Changing a minibinder against a DeoR family regulator

The target is a DeoR family transcriptional regulator from a Candidatus Parcubacteria bacterium, possibly just one domain of it.

Target sequence: MEKERLLYLTNEIYRLTLFFPKKEPLKYKLREIADEILAFFLTFQNPSFEKKELLQTLSKFDVLDGFLEIARAQNWVKGEEILKLQKEYLSLKENLKNYLTQPLFQNQSQNQKENSSLVKIPGATAQFRQEKIIQFLKEKGKAQVWEIKQQLFPQISKRTLRRDFESLVEQGLVERVGESNNTFYRLKSNG

The starting binder has 64 residues: MKDLEKMSTDELEDYLEYLLDQADYYYDLYEANRGTALGERYFEKHWAYFDEGMEAYDILMERQ

Computed backbone of the complex, before any changes:
């Protein structure tokens, strides 16, 4: 859902900036920042090393908003179009800020704080992945393993993700549908 | 202006470039004449080319 919204907004940045003056550098700066924000959301994955990138991406939202405000003042394009984009990006920025308070980041900070003797806590990581998979299934209706890898956990092996799905099936939360290469998963309680 | 839906894609792409050039040109004329009636007439032309350009762009994107 957020990835689809951001793809739409990125396309809107390209559409509106096409009507900026031909040699106006703000056109390309807006496109670059929008592309970087999109790239983060397309690859956003925990436990990949994203806390620093998350904070950097929040800063990019602020830069984008400032550039949009400058563009709005120029009247190169209709100001209401810019305001719509600013509102949408602000909404996405606020949603992204909420990830800073998620238990996953708290757990990682706690683990890093005590890192003189590294001990992995696999259960917490698997639990987080399985919770995100459930969220994805609630939003999308169904998923294949490669979709989860591509969109949520690119750094996690397909084997591990398949184990996560099998665990969710064993828990009765998810059902497997189809066979072989056409296997997909969906939430079991369809009521 | 023109009936954009009847233009070929190649014709519409060329027209879009023309519209962008015209919008840019009339924006420059508006800025050079800010605060005058002439400047306001140029700004009106700028918006007319902007609106037509947005329509042309949207049609091109639908054809993709």
């Amino acid at each position: 859902m957020e990835k689809e919204r951001l793809l739409y907004l990125t396309n809107e940045i390209y559409r509106l900036t096409l009507f900026f003056p031909k040699k106006e550098p703000l056109k390309y700066k807006l496109r670059e920042i929008a592309d970087e924000i999109l790239a983060f959301f397309l690859t956003f994955q925990n436990p990949s090393f994203e806390k620093k990138e998350l904070l950097q991406t929040l800063s990019k939202f602020d830069v984008l908003d400032g550039f949009l405000e400058i563009a709005r003042a120029q009247n190169w394009v209709k100001g209401e179009e810019i305001l719509k984009l600013q509102k949408e990006y602000l909404s996405l920025k606020e949603n992204l800020k909420n990830y800073l308070t998620q238990p996953l980041f708290q757990n990682q900070s706690q683990n890093q704080k005590e890192n003189s003797s590294l001990v992995k806590i696999p259960g917490a990581t698997a639990q987080f992945r399985q919770e995100k998979i459930i969220q994805f299934l609630k939003e999308k209706g169904k998923a294949q393993v490669w979709e989860i890898k591509q969109q949520l956990f690119p750094q996690i092996s397909k084997r591990t993700l398949r184990r996560d799905f099998e665990s969710l099936v064993e828990q009765g939360l998810v059902e497997r549908v189809g066979e072989s290469n056409n296997t997909f998963y969906r939430l079991k309680s369809n009521g | 202006m023109k009936d954009l839906e009847k233009m070929s894609t190649d014709e519409l792409e060329d027209y879009l470039e023309y519209l962008l050039d015209q919008a840019d040109y009339y924006y420059d004329l508006y800025e050079a004449n800010r605060g005058t009636a002439l400047g306001e007439r140029y700004f009106e032309k700028h918006w007319a080319y902007f609106d037509e350009g947005m329509e042309a762009y949207d049609i091109l994107m639908e054809r993709q």

The site includes a helical stretch bearing target R15, L16, L18 and F19, the following loop F20–K22, and a second segment, Q74–K78. The binder faces it with two helices. Every structure here is a computer model, and every binding effect is predicted from those models rather than measured.

Each change names a binder residue. Each mutant is made from, and compared with, the running best, initially the starting design.

1. Q: With F50→V, D51→E and Y57→F, does the binder become less sticky toward the target? A: No, it is predicted to become stickier, and this mutant becomes the running best. All three sit on helix 2. V50 keeps the contact with target F19 but gives up V77 and K78. The longer E51 still pairs with target K78 and now lies against it too, while F57 covers target R15 and L18 as tyrosine did. Elsewhere, binder L16 reaches target F19 and binder E17 loses its salt bridge to K22. No single change can claim the gain.

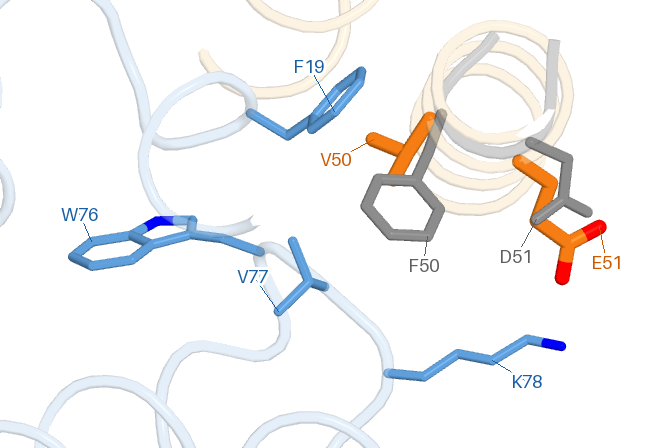
F50→V and D51→E near target F19, V77 and K78, with old side chains gray, new ones orange and target residues blue. Only one of the repeated predictions is pictured each time, with dashes for its possible hydrogen bonds; the text goes by what most predictions agree on, which may be fewer bonds.

2. Q: Would L20→F, Y27→I and F43→Y make the binder better? A: Probably not; it looks worse. In the running best, L20 rests on target L18 and F19, Y27 hydrogen-bonds to W76 and the Q74 backbone, and F43 lies against N75. Isoleucine cannot make those hydrogen bonds, a possible cause, but the mutant has no reliable placement to inspect.

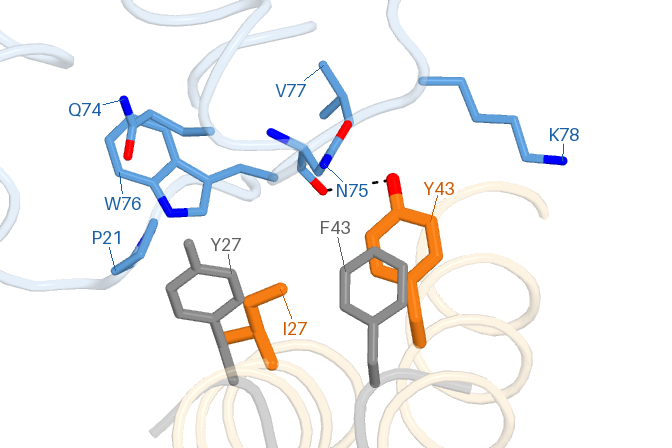
Y27→I and F43→Y beside target Q74, N75 and W76.

3. Q: Do Y27→L, F43→L and D58→N impair binding? A: No; predicted binding is left about intact, and the running best stays. L27 trades hydrogen bonds for nonpolar contact with target P21 and W76, L43 still meets N75, and neutral N58 loses the salt bridge to R15. Binder Y30 and W47 gain hydrogen bonds to target N75, which may offset the losses.

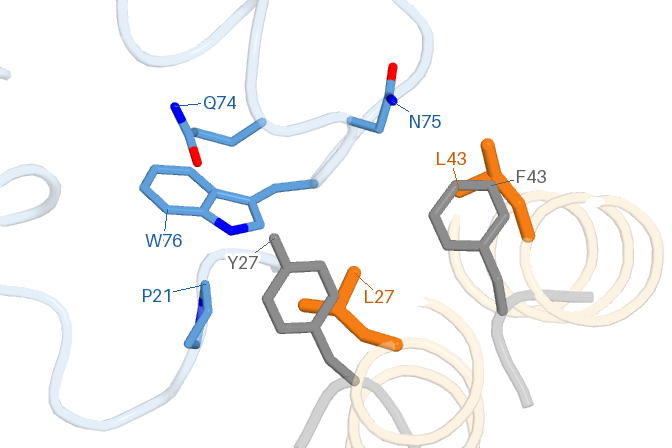
Y27→L and F43→L near target P21, N75 and W76.

4. Q: Judge the mutant with V50→L, E51→D and F57→L: does binding drop? A: Yes, it is predicted to drop. The changes enlarge the side chain on target F19, shorten the acid reaching K78 and remove the ring over R15 and L18. With no dependable pose, the cause remains open.

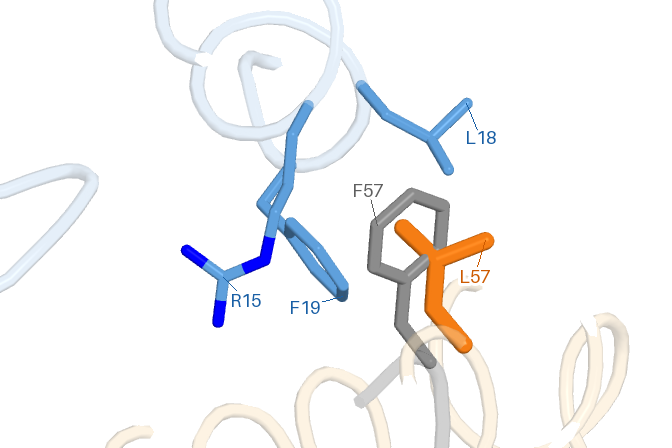
F57→L beside target R15, L18 and F19.

5. Q: Would the binder bind better or worse after V50→E? A: Much worse, by prediction. Valine offers a nonpolar surface to the ring of target F19. Glutamate would put a charge there, probably at a high cost in lost hydration, though the model settles on no clear pose.

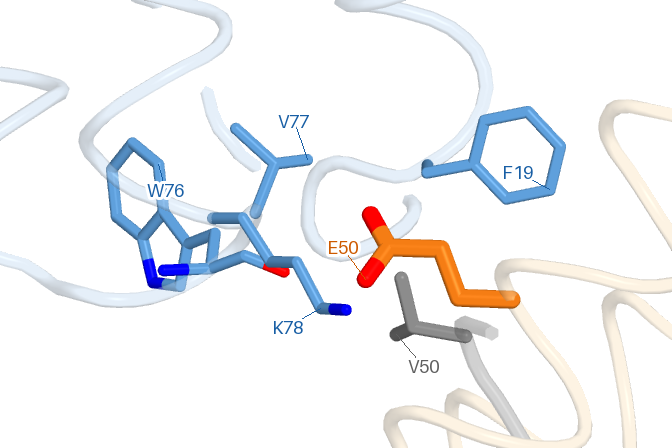
V50→E near target F19, V77 and K78.

6. Q: Does the mutant with H46→Q, G53→I and F57→Y outperform the running best? A: No, it is predicted to underperform badly. On helix 2, H46 hydrogen-bonds to the target W76 backbone, G53 grazes F19, and F57 covers R15 and L18. Isoleucine may not fit where glycine leaves little room, but the pose is uncertain and the changes cannot be separated.

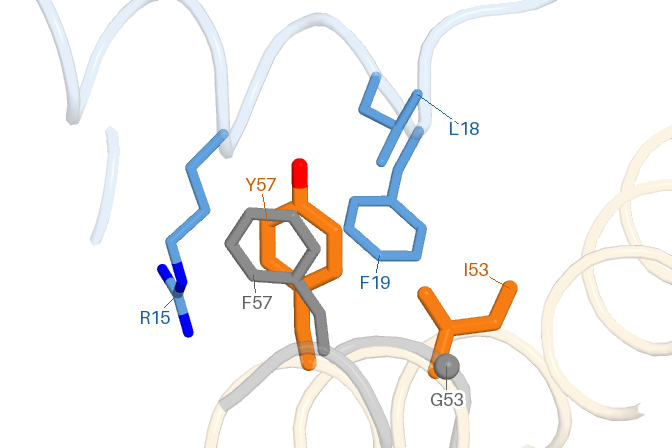
F57→Y and G53→I near target R15, L18 and F19, with the mutant overlaid on the earlier pose.

7. Q: With L20→I, does the binder become less sticky? A: No, it is modelled as about equally sticky, and the running best stays. This helix 1 position loses target L18 but keeps F19, suggesting that either aliphatic shape serves.

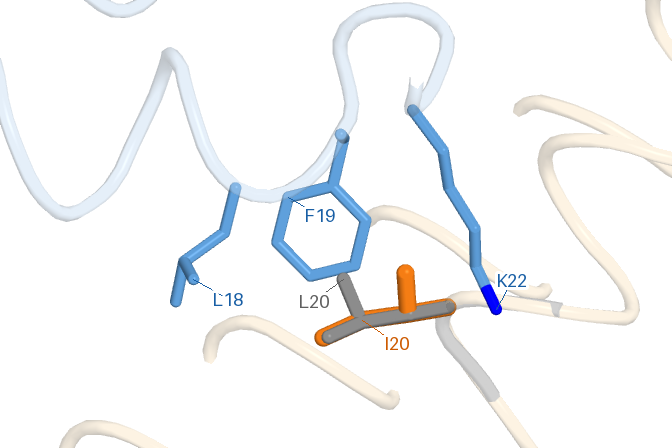
L20→I beside target L18 and F19, with the old binder overlaid on the new pose.

8. Q: Would D24→W and F57→Y make the binder better? A: Probably, yes; it looks far better and becomes the running best. On helix 1, D24 only brushes target P21 and K22. Tryptophan lies against both and hydrogen-bonds to the backbone of F19 and F20, combining a broad ring with a polar NH. Y57 keeps the contacts of F57. Binder W47 regains target W76, while binder D21 loses its salt bridge to K22. The contacts point toward W24, although it is never tested alone.

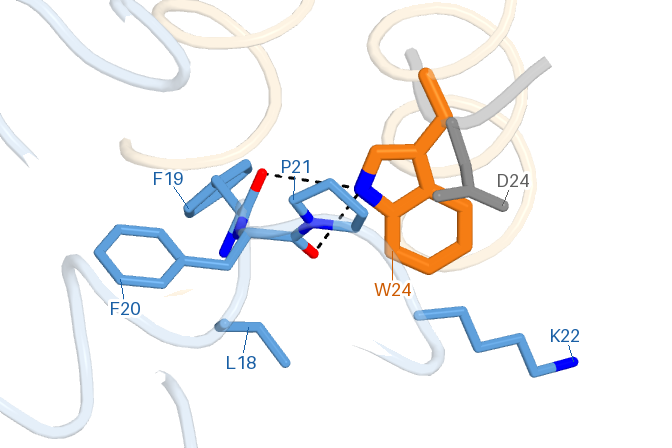
D24→W against target F19, F20, P21 and K22.

9. Q: Does V50→Y impair binding? A: Yes, predicted binding is severely impaired. Tyrosine keeps target F19, adds V77 and K78, and hydrogen-bonds to E81, so lost contacts do not explain the result. The ring may crowd this spot, consistent with the gain when F50 is replaced in mutant 1.

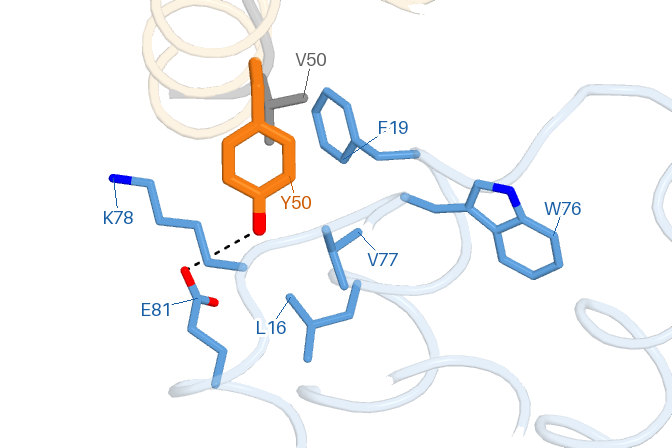
V50→Y among target F19, V77, K78 and E81.

10. Q: Judge the mutant with Y27→F and D58→T: does binding drop? A: Yes, it drops steeply in the model, and the pose moves. F27 still touches target N75 and W76 but lacks the hydroxyl that bonds to the Q74 backbone. T58 cannot form the salt bridge to R15. Both losses may matter, although mutant 3 tolerates similar ones while gaining other hydrogen bonds.

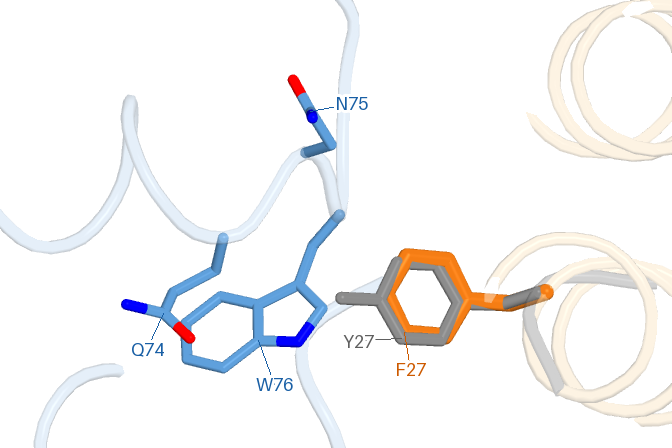
Y27→F beside target Q74, N75 and W76, with the old binder overlaid on the new pose.

11. Q: Would the binder bind better or worse after Y30→M and M54→F? A: Far worse, the prediction suggests. M30 loses a marginal contact with target N75. F54 meets target R15, L16 and F19 as methionine does, but the binder shifts. W24 loses its bond to target F20, W47 leaves W76 and picks up E81, and E51 loses its salt bridge to K78. A rigid ring may fit less readily than flexible methionine.

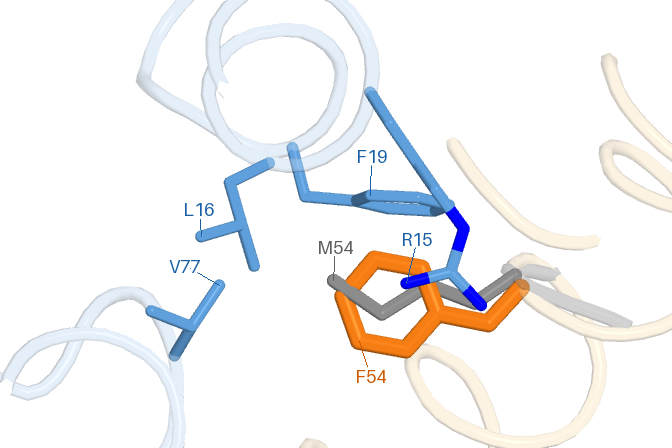
M54→F against target R15, L16 and F19, with the old binder overlaid on the new pose.

12. Q: Does the H46→W mutant outperform the running best? A: No, it is predicted to fall far short. Tryptophan spreads over target N75, W76 and V77 but loses histidine's hydrogen bond to the W76 backbone. The pose shifts, separating binder W24 from target P21 and binder W47 from W76. A compact polar ring seems to suit this position better.

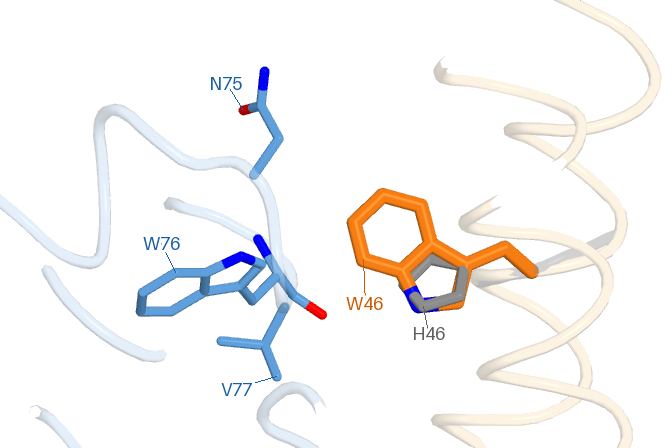
H46→W beside target N75, W76 and V77, with the old binder overlaid on the new pose.

13. Q: With R34→I, E51→D and D58→Y, does the binder become less sticky? A: Yes, it is expected to be less sticky. Loop residue 34 loses a faint contact with target Q74, while D51 preserves the salt bridge to K78. Y58 touches and hydrogen-bonds to target R15 but no longer complements its charge, one possible reason for the decline.

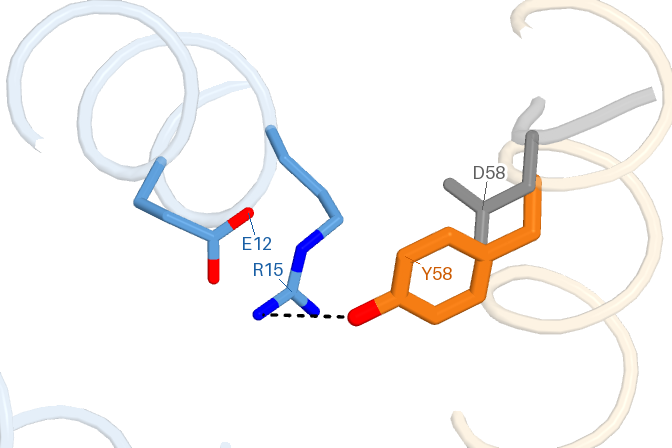
D58→Y near target E12 and R15.

14. Q: Would A23→V make the binder better? A: Probably, yes; it looks better and becomes the running best. Alanine on helix 1 has no consistent target contact, whereas valine just reaches F19. Binder E51 meanwhile loses its salt bridge to K78. Valine may fill a small nonpolar gap, but the contacts explain little of the gain.

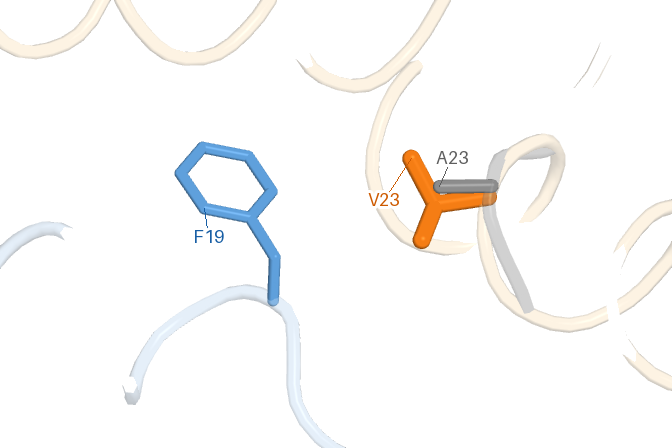
A23→V near target F19, with the old binder overlaid on the new pose.

15. Q: Does E55→D impair binding? A: No; computed binding is essentially unchanged, and the running best stays. Neither acid at this helix 2 position keeps hold of the target, so shortening it plausibly costs little.

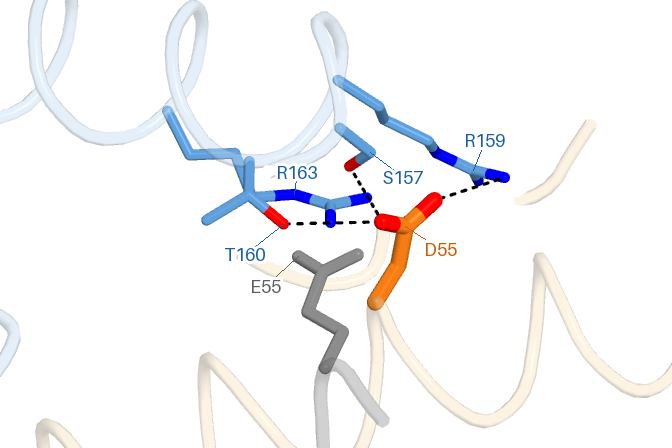
E55→D with target S157, R159, T160 and R163.

16. Q: Judge the Y27→L mutant: does binding drop? A: Yes, it is predicted to drop. Leucine keeps target W76 and adds P21 but forfeits the hydrogen bond to the Q74 backbone. This suggests that tyrosine's polar tip matters, and that the companion changes or different background mask its loss in mutant 3.

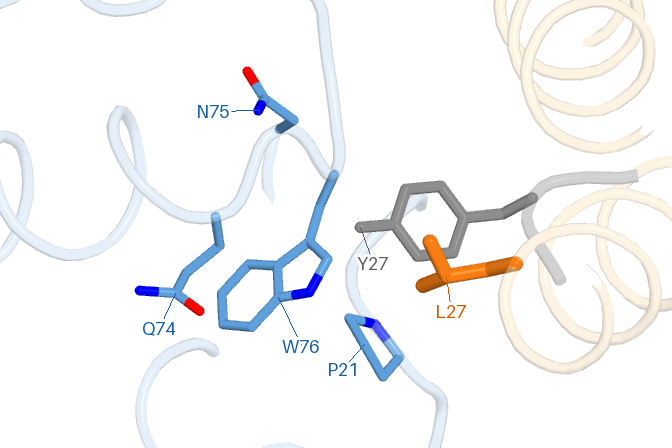
Y27→L near target P21, Q74 and W76.

The overall best is mutant 14, predicted to bind far better than the start, with a confidently modelled interface. It carries A23→V, D24→W, F50→V and D51→E, with position 57 back to tyrosine.

Final sequence: MKDLEKMSTDELEDYLEYLLDQVWYYYDLYEANRGTALGERYFEKHWAYVEEGMEAYDILMERQ

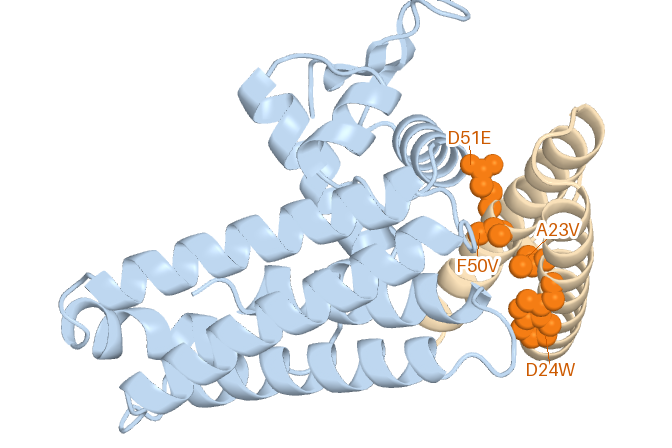
The final complex, with the target pale blue, the binder pale orange and side chains that differ from the start as orange spheres.

The predictions favor nonpolar cover around target L16, L18 and F19: leucine or isoleucine at binder position 20, valine at 23 and 50, methionine at 54, and an aromatic ring at 57. They also favor rings that hydrogen-bond to the target backbone: binder W24 to F20, Y27 to Q74 and H46 to W76. Binder F43 and W47 cover target N75, V77 and K78. An acid at 58 pairs with target R15, though it is never tested alone, while the salt bridges to K22 and K78 appear dispensable.

The predictions disfavor glutamate or tyrosine at 50, tryptophan at 46, and leucine in place of Y27. Added bulk at 53 or 54 is suspect, but appears only alongside other changes. Throughout, preserving the fit and the backbone hydrogen bonds seems to matter more than simply adding contacts.